The target was a glutaredoxin family protein: MATKIIVYTKNNCPNCMHVKFGLKAAEVEFEERNIEEKEEYRKEFDTYGYNAAPVTVFPSGNVLAGFERKEFEDELGF

The starting antibody Fv, numbered sequentially along each chain, was: VH: QVQLVQSGAEVKKPGASVKVSCKASGYTFTRSLLHWVRQAPGQGLEWMGYINPRSGSTKYNEKFRGKATMTSDTSASTAYMELSSLRSDDTAVYYCARSLSFFSPSFYWGQGTTVTVSS VL: DIVMTQSPSTLSASVGDRVTITCKASQDMGNFRAWYQQKPGKAPKLLISDTTKLQSGVPSRFSGSGSGTEFTLTISSLQPDDFATYFCQQYSGDLATFGQGTKLEIK

A model of the two together, with the target as the first chain:
Amino acid sequence: MATKIIVYTKNNCPNCMHVKFGLKAAEVEFEERNIEEKEEYRKEFDTYGYNAAPVTVFPSGNVLAGFERKEFEDELGF
Amino acid sequence: QVQLVQSGAEVKKPGASVKVSCKASGYTFTRSLLHWVRQAPGQGLEWMGYINPRSGSTKYNEKFRGKATMTSDTSASTAYMELSSLRSDDTAVYYCARSLSFFSPSFYWGQGTTVTVSS
Amino acid sequence: DIVMTQSPSTLSASVGDRVTITCKASQDMGNFRAWYQQKPGKAPKLLISDTTKLQSGVPSRFSGSGSGTEFTLTISSLQPDDFATYFCQQYSGDLATFGQGTKLEIK
């Protein structure tokens, strides 16, 4: 089982930039999966049932859609 | 409660250097970025860059690359900015500011440090 | 590069007036939008974060709104303490960008 956070992103996505920057600044490891780069990433993304990037999948099974600062802070213990 | 306290005003001659300090209290120093912002007399706010106190990594506004050097001492909860090869147009108020968190770039500000460069 | 244009540069108004200050960014940078108040000789003070979130201790006559490339600060009934310079801010990944400021003066 993967132990990393997975962030599904797309091009020209301000909220994707904010999720990635926040995780990098906090030194939290993650894997970016740009849904415009591979069909398999698009298919994975679609299974979560959201219609916009970013979608962030945690090892716990929790999924955050979009970017709401407090949700990320709460999930990561900040 | 949260405070950023900066070192006192400095008067320098052209060619000298200056090191401004910014001591943080009332929050966990390593859980947010520490930014520096310049305000020349009568001018607006100009972002200079940040240091991540957790890792020591920095990001500079290209305008200030080579002019400013940002460091921190996590054991003292203190950030530093050194300006080198001072010129008269480096005369300004220099603010440190913390972001609210790694996920929120909104700033809480120090009181500012006036640096005056004159012959 | 992100260009921020803040308008107006100077605004003359009377106590009791409703005033609006606007920032336009060259591209949509998401919800990281803030407003600061600065009085002469003082550091900027955060008024609004996350486009609309009023900070603790800030009077409710201040409000923020906006989406896409345009966002605003509104003061619903201007008070004497509100005469100051106001700056907008938008964050672009790891870069912060400020508007050039609006000086709010007594008419």

All structures and changes in binding described here were computed rather than measured.

## Variant 1

Heavy-chain L33->E and light-chain Y91->L replaced two side chains that rested against target F21. The variant was predicted to bind worse than the starting design, which remained the parent. E33 only grazed target A25, and L91 made no lasting contact. Stripping hydrophobic cover from F21 while placing a charge nearby probably explained the loss.

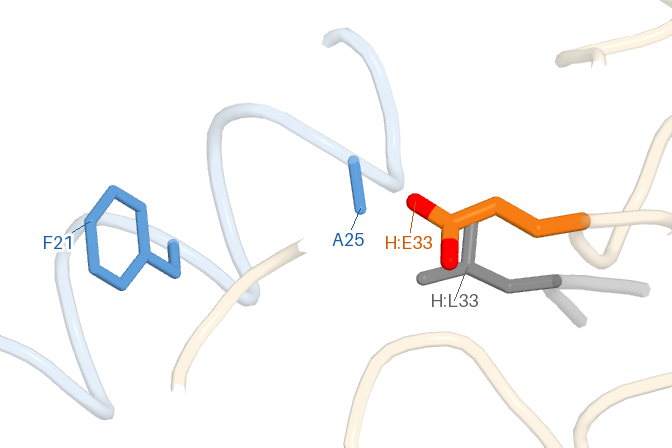
Heavy-chain L33->E near target F21 and A25, with the old side chain gray, the new one orange and target residues blue. In every panel, a dashed line is a polar contact in that particular model; the text counts only contacts that most of the models share.

## Variant 2

Heavy-chain S101->K replaced a CDR-H3 serine that hydrogen-bonded to target E73. Predicted affinity decreased, and the serine was kept. Despite its complementary charge, the lysine formed no stable contact with the target. A short hydroxyl side chain apparently suited the spacing better than a long, flexible cation.

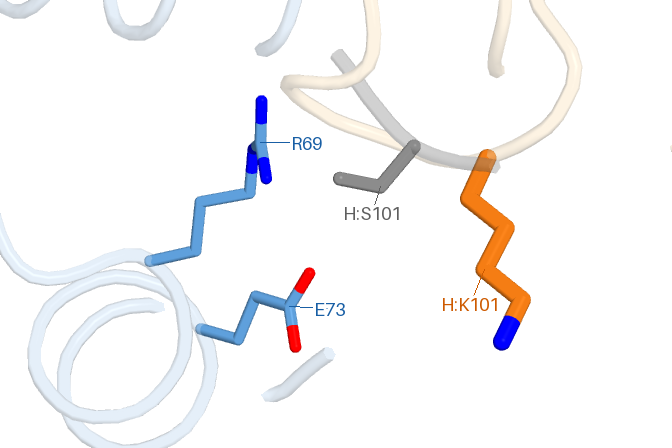
Heavy-chain S101->K beside target R69 and E73.

## Variant 3

Light-chain F32->V shortened a residue lying against target H18 and F67, while light-chain G93->H enlarged one that skimmed target M17, H18 and F21. The pair was predicted to be neutral and was not retained. V32 kept H18 but lost F67, whereas H93 settled against M17 and F21. One change may have offset the other.

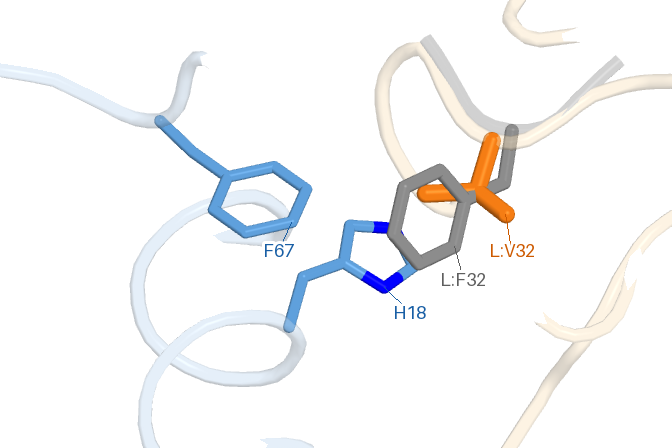
Light-chain F32->V with target H18 and F67.

## Variant 4

Heavy-chain L33->N, S57->G and F102->Y were combined with light-chain D94->E. L33 and D94 had touched target F21, F102 had covered target A25 and A26, and S57 had lacked a regular partner.

This variant was a better predicted binder and became the parent. N33 hydrogen-bonded to the backbone of target A25, Y102 additionally reached target F78, E94 met target K24, and G57 brushed target E27. Heavy-chain F103 also gained a backbone hydrogen bond to target R69. An amide suits the end of a helix, where A25 lies and backbone carbonyls often lack partners, but no single substitution could be credited.

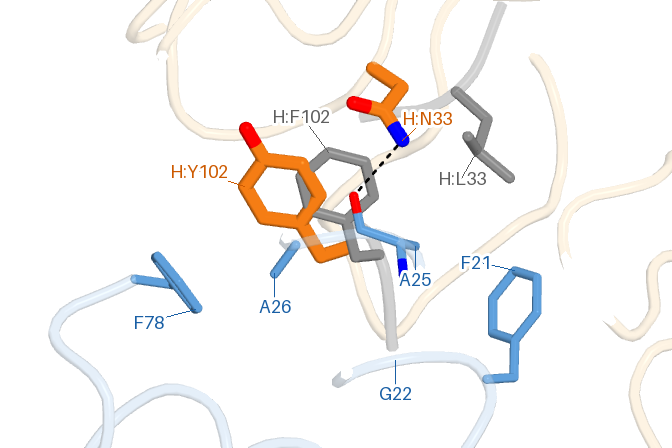
Heavy-chain F102->Y and L33->N with target F21, A25, A26 and F78.

## Variant 5

The heavy chain received R31->D, G57->S and P105->I. R31 had leaned on target F78, G57 had brushed target E27, and P105 had made no consistent contact. Predicted binding was essentially unchanged, so the parent stayed. D31 lost F78, S57 hydrogen-bonded to E27, and I105 found no partner, suggesting that small gains and losses cancelled.

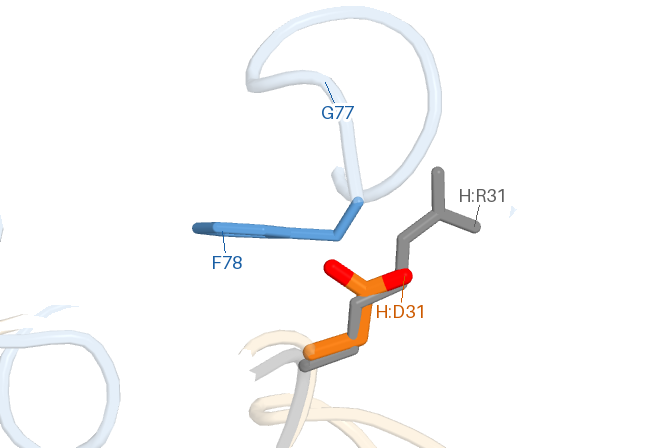
Heavy-chain R31->D near target G77 and F78.

## Variant 6

Light-chain M29->I exchanged a CDR-L1 methionine, in contact with target M17, for a branched side chain. Predicted affinity increased, and the substitution was carried forward. I29 itself scarcely reached target P14, but other light-chain residues gained contacts: F32 met target N15, the Y91 backbone hydrogen-bonded to target H18, and S92 bonded to the P14 backbone. The benefit therefore seemed indirect, with isoleucine helping to seat the light-chain loops on the helix.

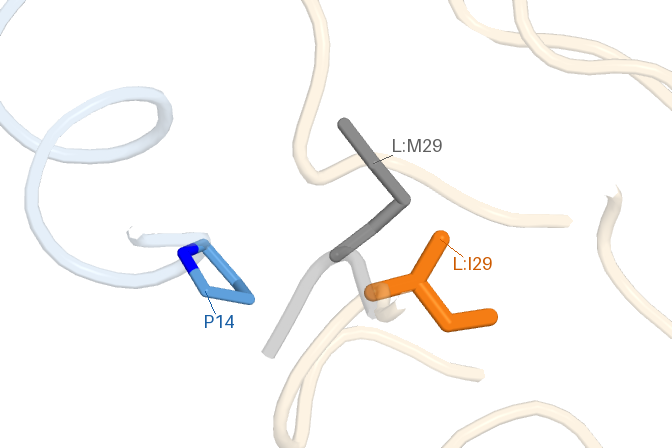
Light-chain M29->I near target P14, with the old binder superimposed on the new pose.

## Variant 7

Heavy-chain Y102->F removed the hydroxyl from a ring covering target A25, A26 and F78. Light-chain G93->A added a methyl group where glycine had skimmed target M17 and F21. The combination was predicted to be deleterious and was dropped. F102 kept the same partners and A93 grazed F21, but hydrogen bonds from heavy-chain N52 and light-chain S92 to the target backbone disappeared. Either substitution might have shifted the fit.

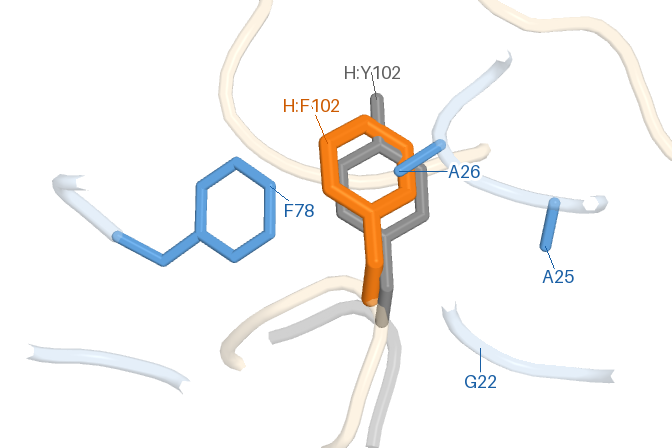
Heavy-chain Y102->F with target G22, A25, A26 and F78.

## Variant 8

Light-chain S92->V replaced the CDR-L3 serine that hydrogen-bonded to the backbone of target P14. The variant was predicted to bind about as well as the parent and was set aside. Valine nestled against target P14 and M17, and its backbone hydrogen-bonded to target H18. These contacts apparently just repaid the loss of the serine's bond.

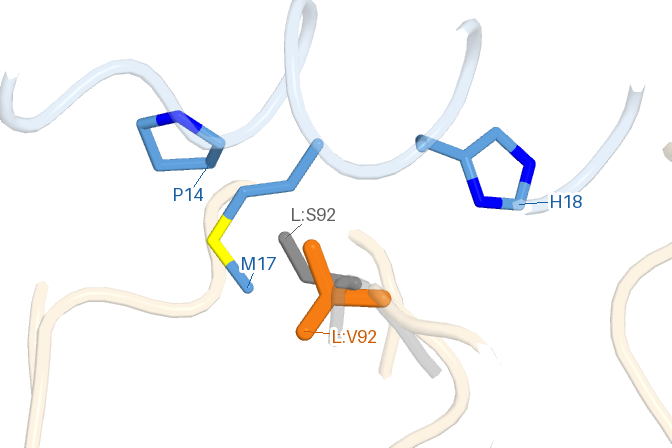
Light-chain S92->V beside target P14, M17 and H18.

## Variant 9

Heavy-chain Y102->H accompanied light-chain F32->L and S92->V. Y102 had covered target A25, A26 and F78; F32 had spanned target P14, N15, H18 and F67; and S92 had bonded to the P14 backbone.

Predicted binding was much weaker, and the parent was kept. H102 preserved the tyrosine's contacts, but L32 held only H18 and V92 had no steady partner. Since S92->V alone had been neutral, the lost ring at position 32, the more polar histidine, or an interplay among the substitutions was the likelier cause.

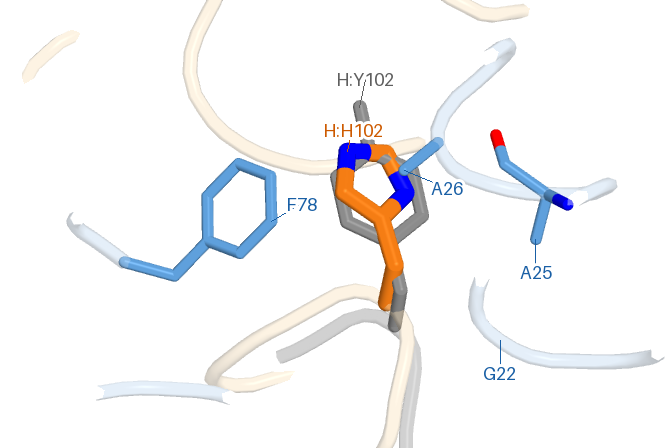
Heavy-chain Y102->H with target G22, A25, A26 and F78.

## Variant 10

Heavy-chain Y102->A removed the ring lying over target A25, A26 and F78. Predicted affinity hardly changed, and tyrosine remained in the parent. Alanine fitted against target G22 and A26. The ring thus appeared dispensable, perhaps because a methyl group could tuck close to these small helix residues.

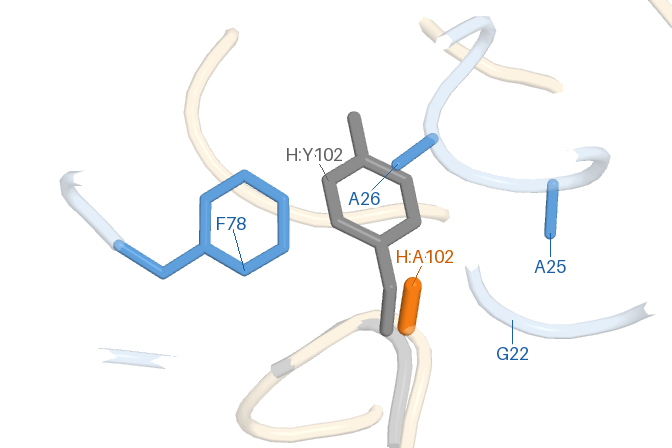
Heavy-chain Y102->A with target G22, A25, A26 and F78.

## Variant 11

Heavy-chain L100->E was joined by light-chain N31->K and S92->V. Of the old residues, only S92 had engaged the target, at the P14 backbone. The variant was predicted to bind better and became the parent.

V92 repeated its contacts from variant 8, K31 lightly touched target F67 and E68, and E100 made no persistent contact. Because valine alone had been neutral, the new charges probably contributed, perhaps through longer-range attraction to target E68 and R69.

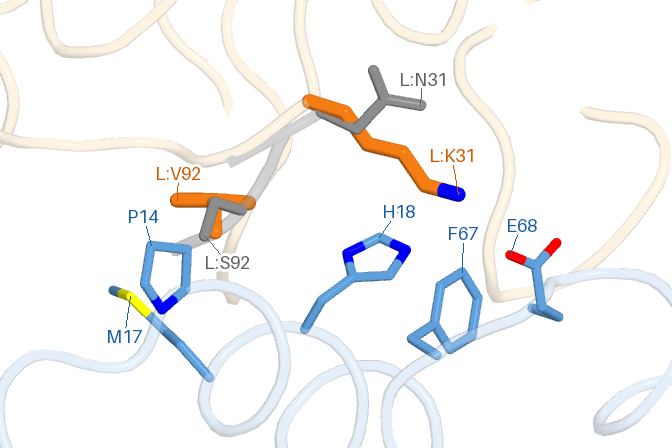
Light-chain S92->V and N31->K with target P14, M17, H18, F67 and E68.

## Variant 12

Heavy-chain S104->A and light-chain D50->R altered two partners of target R69, which had formed a hydrogen bond with S104 and a salt bridge with D50. The result was a poorer predicted binder and was discarded. A104 merely rested against R69, and R50 had no stable contact. Heavy-chain E100 took up a salt bridge with R69, apparently too little to offset the lost bonds and the added positive charge.

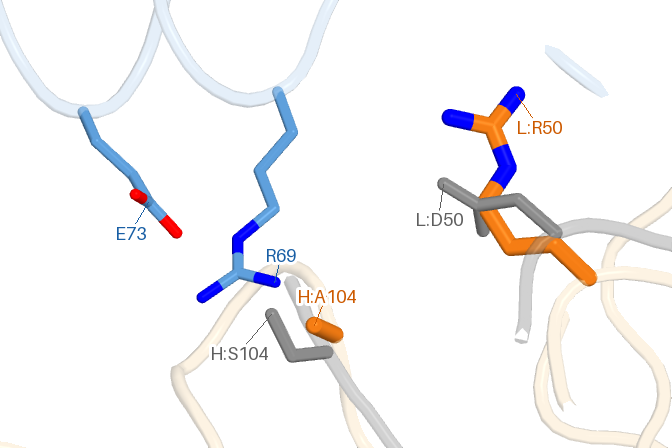
Heavy-chain S104->A and light-chain D50->R with target R69 and E73.

## Variant 13

Heavy-chain N33->M and S55->R replaced hydrogen-bond partners of target A25 and E27, respectively. Light-chain D50->A replaced the acid paired with target R69, and light-chain V92->S the residue engaging target P14, M17 and H18.

Predicted affinity decreased sharply, and none was retained. M33 and R55 touched the same partners without hydrogen bonds, A50 lost the salt bridge, and S92 only skimmed the helix. New bonds to E27 from heavy-chain N52 and G57 seemingly could not repay such widespread losses.

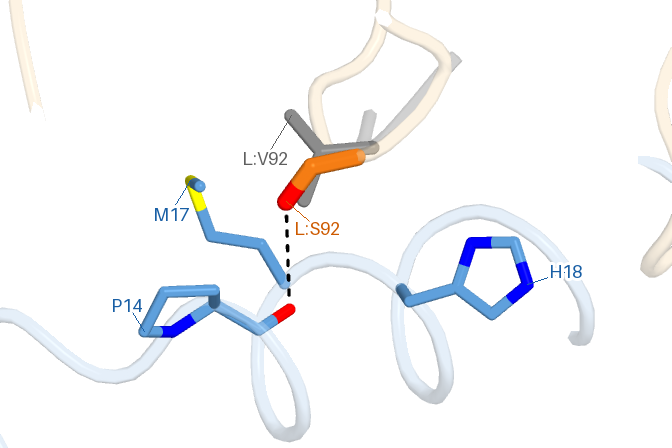
Light-chain V92->S beside target P14, M17 and H18.

## Variant 14

Heavy-chain Y50->S was made with light-chain G93->I and E94->Q. Y50 had lain against target A25 and E94 against target F21, while G93 had grazed target M17 and F21. This variant was predicted to bind far worse, leaving the parent in place. S50 and Q94 lost contact, I93 only brushed target F21 and K24, and heavy-chain S104 lost its bond to target R69. Reduced packing along the helix was a plausible cause, although the individual effects were unresolved.

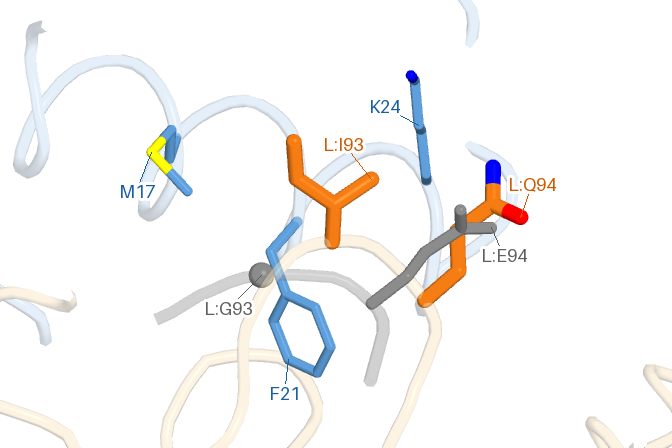
Light-chain E94->Q and G93->I near target M17, F21 and K24.

## Variant 15

Light-chain R33->L and A96->S changed residues in CDR-L1 and CDR-L3 that had no sustained contact with the target. The pair was predicted to be beneficial and was carried forward. Neither new residue engaged the target, although heavy-chain Y50 now reached target F21. The contacts did little to explain the gain, which may have come from altered support of the loops.

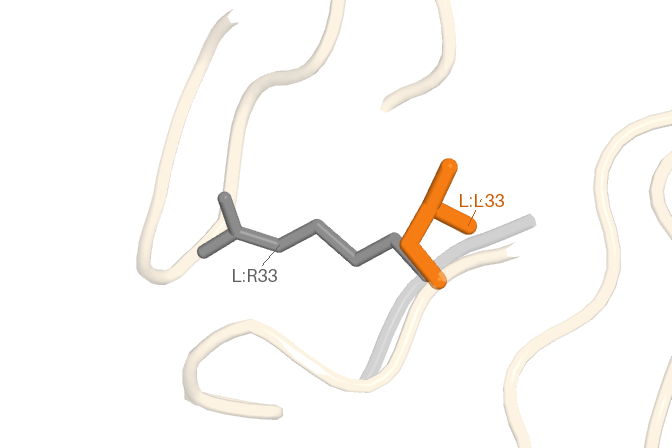
Light-chain R33->L, with no target residue close enough to be drawn.

## Variant 16

Heavy-chain S99->G removed a CDR-H3 side chain with no regular target partner. It was predicted to be neutral and was not adopted. Glycine likewise made no contact. Heavy-chain F103 traded target F72 for L23, and heavy-chain Y50 lost target F21, suggesting a rearrangement with little net cost.

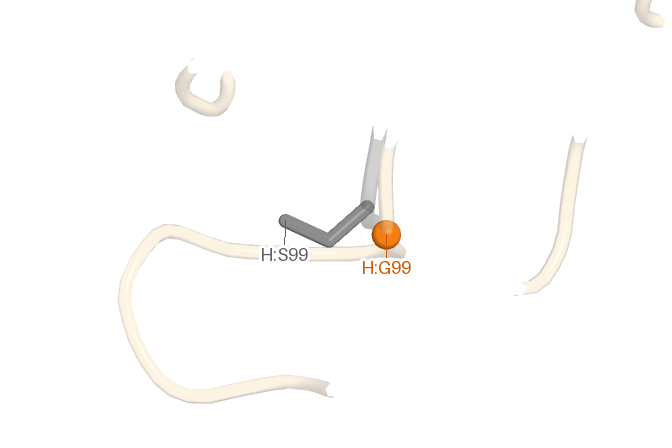
Heavy-chain S99->G, with no target residue near enough to show.

## Variant 17

Heavy-chain N52->E was combined with light-chain G30->L, F32->Y and V92->P. N52 had touched target E27 and G30 had grazed target P14. F32 had spanned target P14, N15, H18 and F67, while V92 had engaged target P14, M17 and H18.

The variant was a much poorer predicted binder and was dropped. E52 lay against target A26 and E27, L30 met P14, Y32 hydrogen-bonded to N15 but lost P14, and P92 kept only M17. Proline lacks a backbone NH, which may explain the lost bonding to H18, and repulsion between E52 and E27 could have added to the cost.

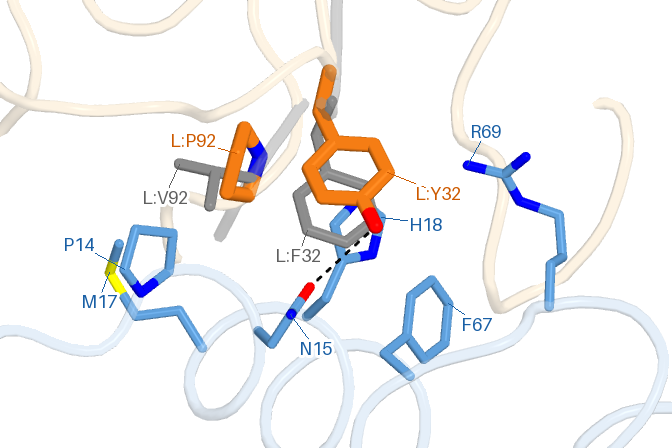
Light-chain F32->Y and V92->P with target P14, N15, M17, H18 and F67.

## Variant 18

Heavy-chain Y50->T and S104->T accompanied light-chain D28->N and G30->P. Y50 had covered target F21 and A25, and S104 had hydrogen-bonded to target R69. D28 and, more faintly, G30 had touched target P14.

Predicted binding was far weaker, so the parent stood. N28 and P30 both contacted P14, but T50 lost the target and T104 met R69 without a hydrogen bond. Variant 14 had lost the same ring and the same bond, suggesting that at least one mattered.

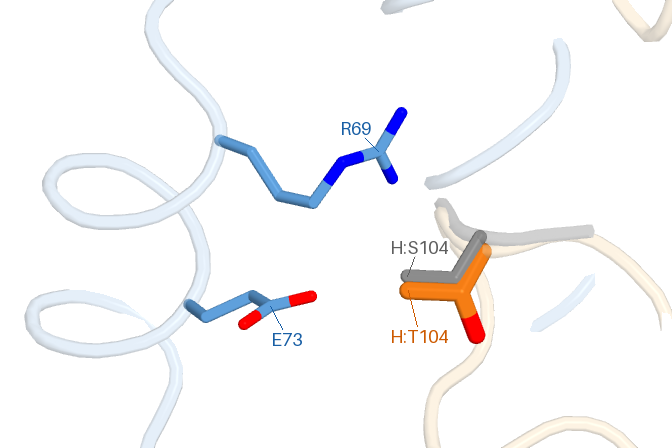
Heavy-chain S104->T beside target R69 and E73.

## The resulting design

Variant 15 was the best overall and was predicted to bind far better than the starting design, with a confidently modelled interface. It carried heavy-chain L33->N, S57->G, L100->E and F102->Y, and light-chain M29->I, N31->K, R33->L, S92->V, D94->E and A96->S.

Its sequence was: VH: QVQLVQSGAEVKKPGASVKVSCKASGYTFTRSNLHWVRQAPGQGLEWMGYINPRSGGTKYNEKFRGKATMTSDTSASTAYMELSSLRSDDTAVYYCARSESYFSPSFYWGQGTTVTVSS VL: DIVMTQSPSTLSASVGDRVTITCKASQDIGKFLAWYQQKPGKAPKLLISDTTKLQSGVPSRFSGSGSGTEFTLTISSLQPDDFATYFCQQYVGELSTFGQGTKLEIK

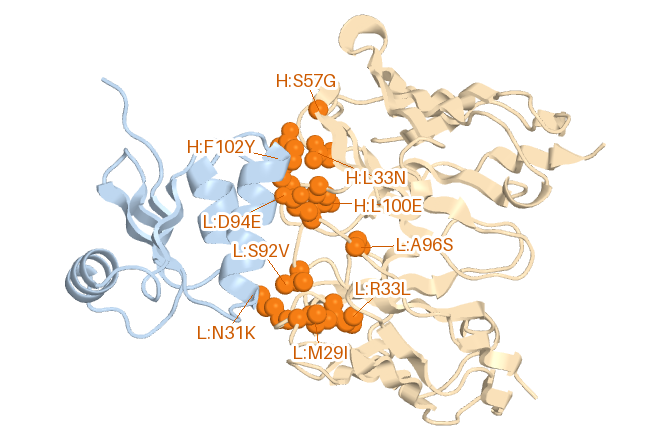
The final complex, with the target pale blue, the binder pale orange and side chains differing from the start as orange spheres.

The predictions favored hydrophobic cover along the target helix from P14 to A26. Heavy-chain F103 lay among target H18, G22, F67, F72, L76 and F78, although it was never substituted. Light-chain F32 and heavy-chain Y50 supplied further rings, while light-chain Y91 and V92 offered backbone hydrogen bonds to target H18. Heavy-chain position 102 accepted either tyrosine or alanine. Supporting residues also counted, most clearly isoleucine at light-chain position 29.

Around this core, the predictions favored short polar side chains: heavy-chain N33 for the backbone of target A25, heavy-chain S55 for target E27, heavy-chain S101 for target E73, and heavy-chain S104 with acidic light-chain D50 for target R69. They disfavored lysine at heavy-chain position 101. With less certainty, because the substitutions came in groups, they also disfavored acids at heavy-chain positions 33 and 52, small residues at heavy-chain position 50, proline at light-chain position 92, and loss of the negative charge at light-chain position 50.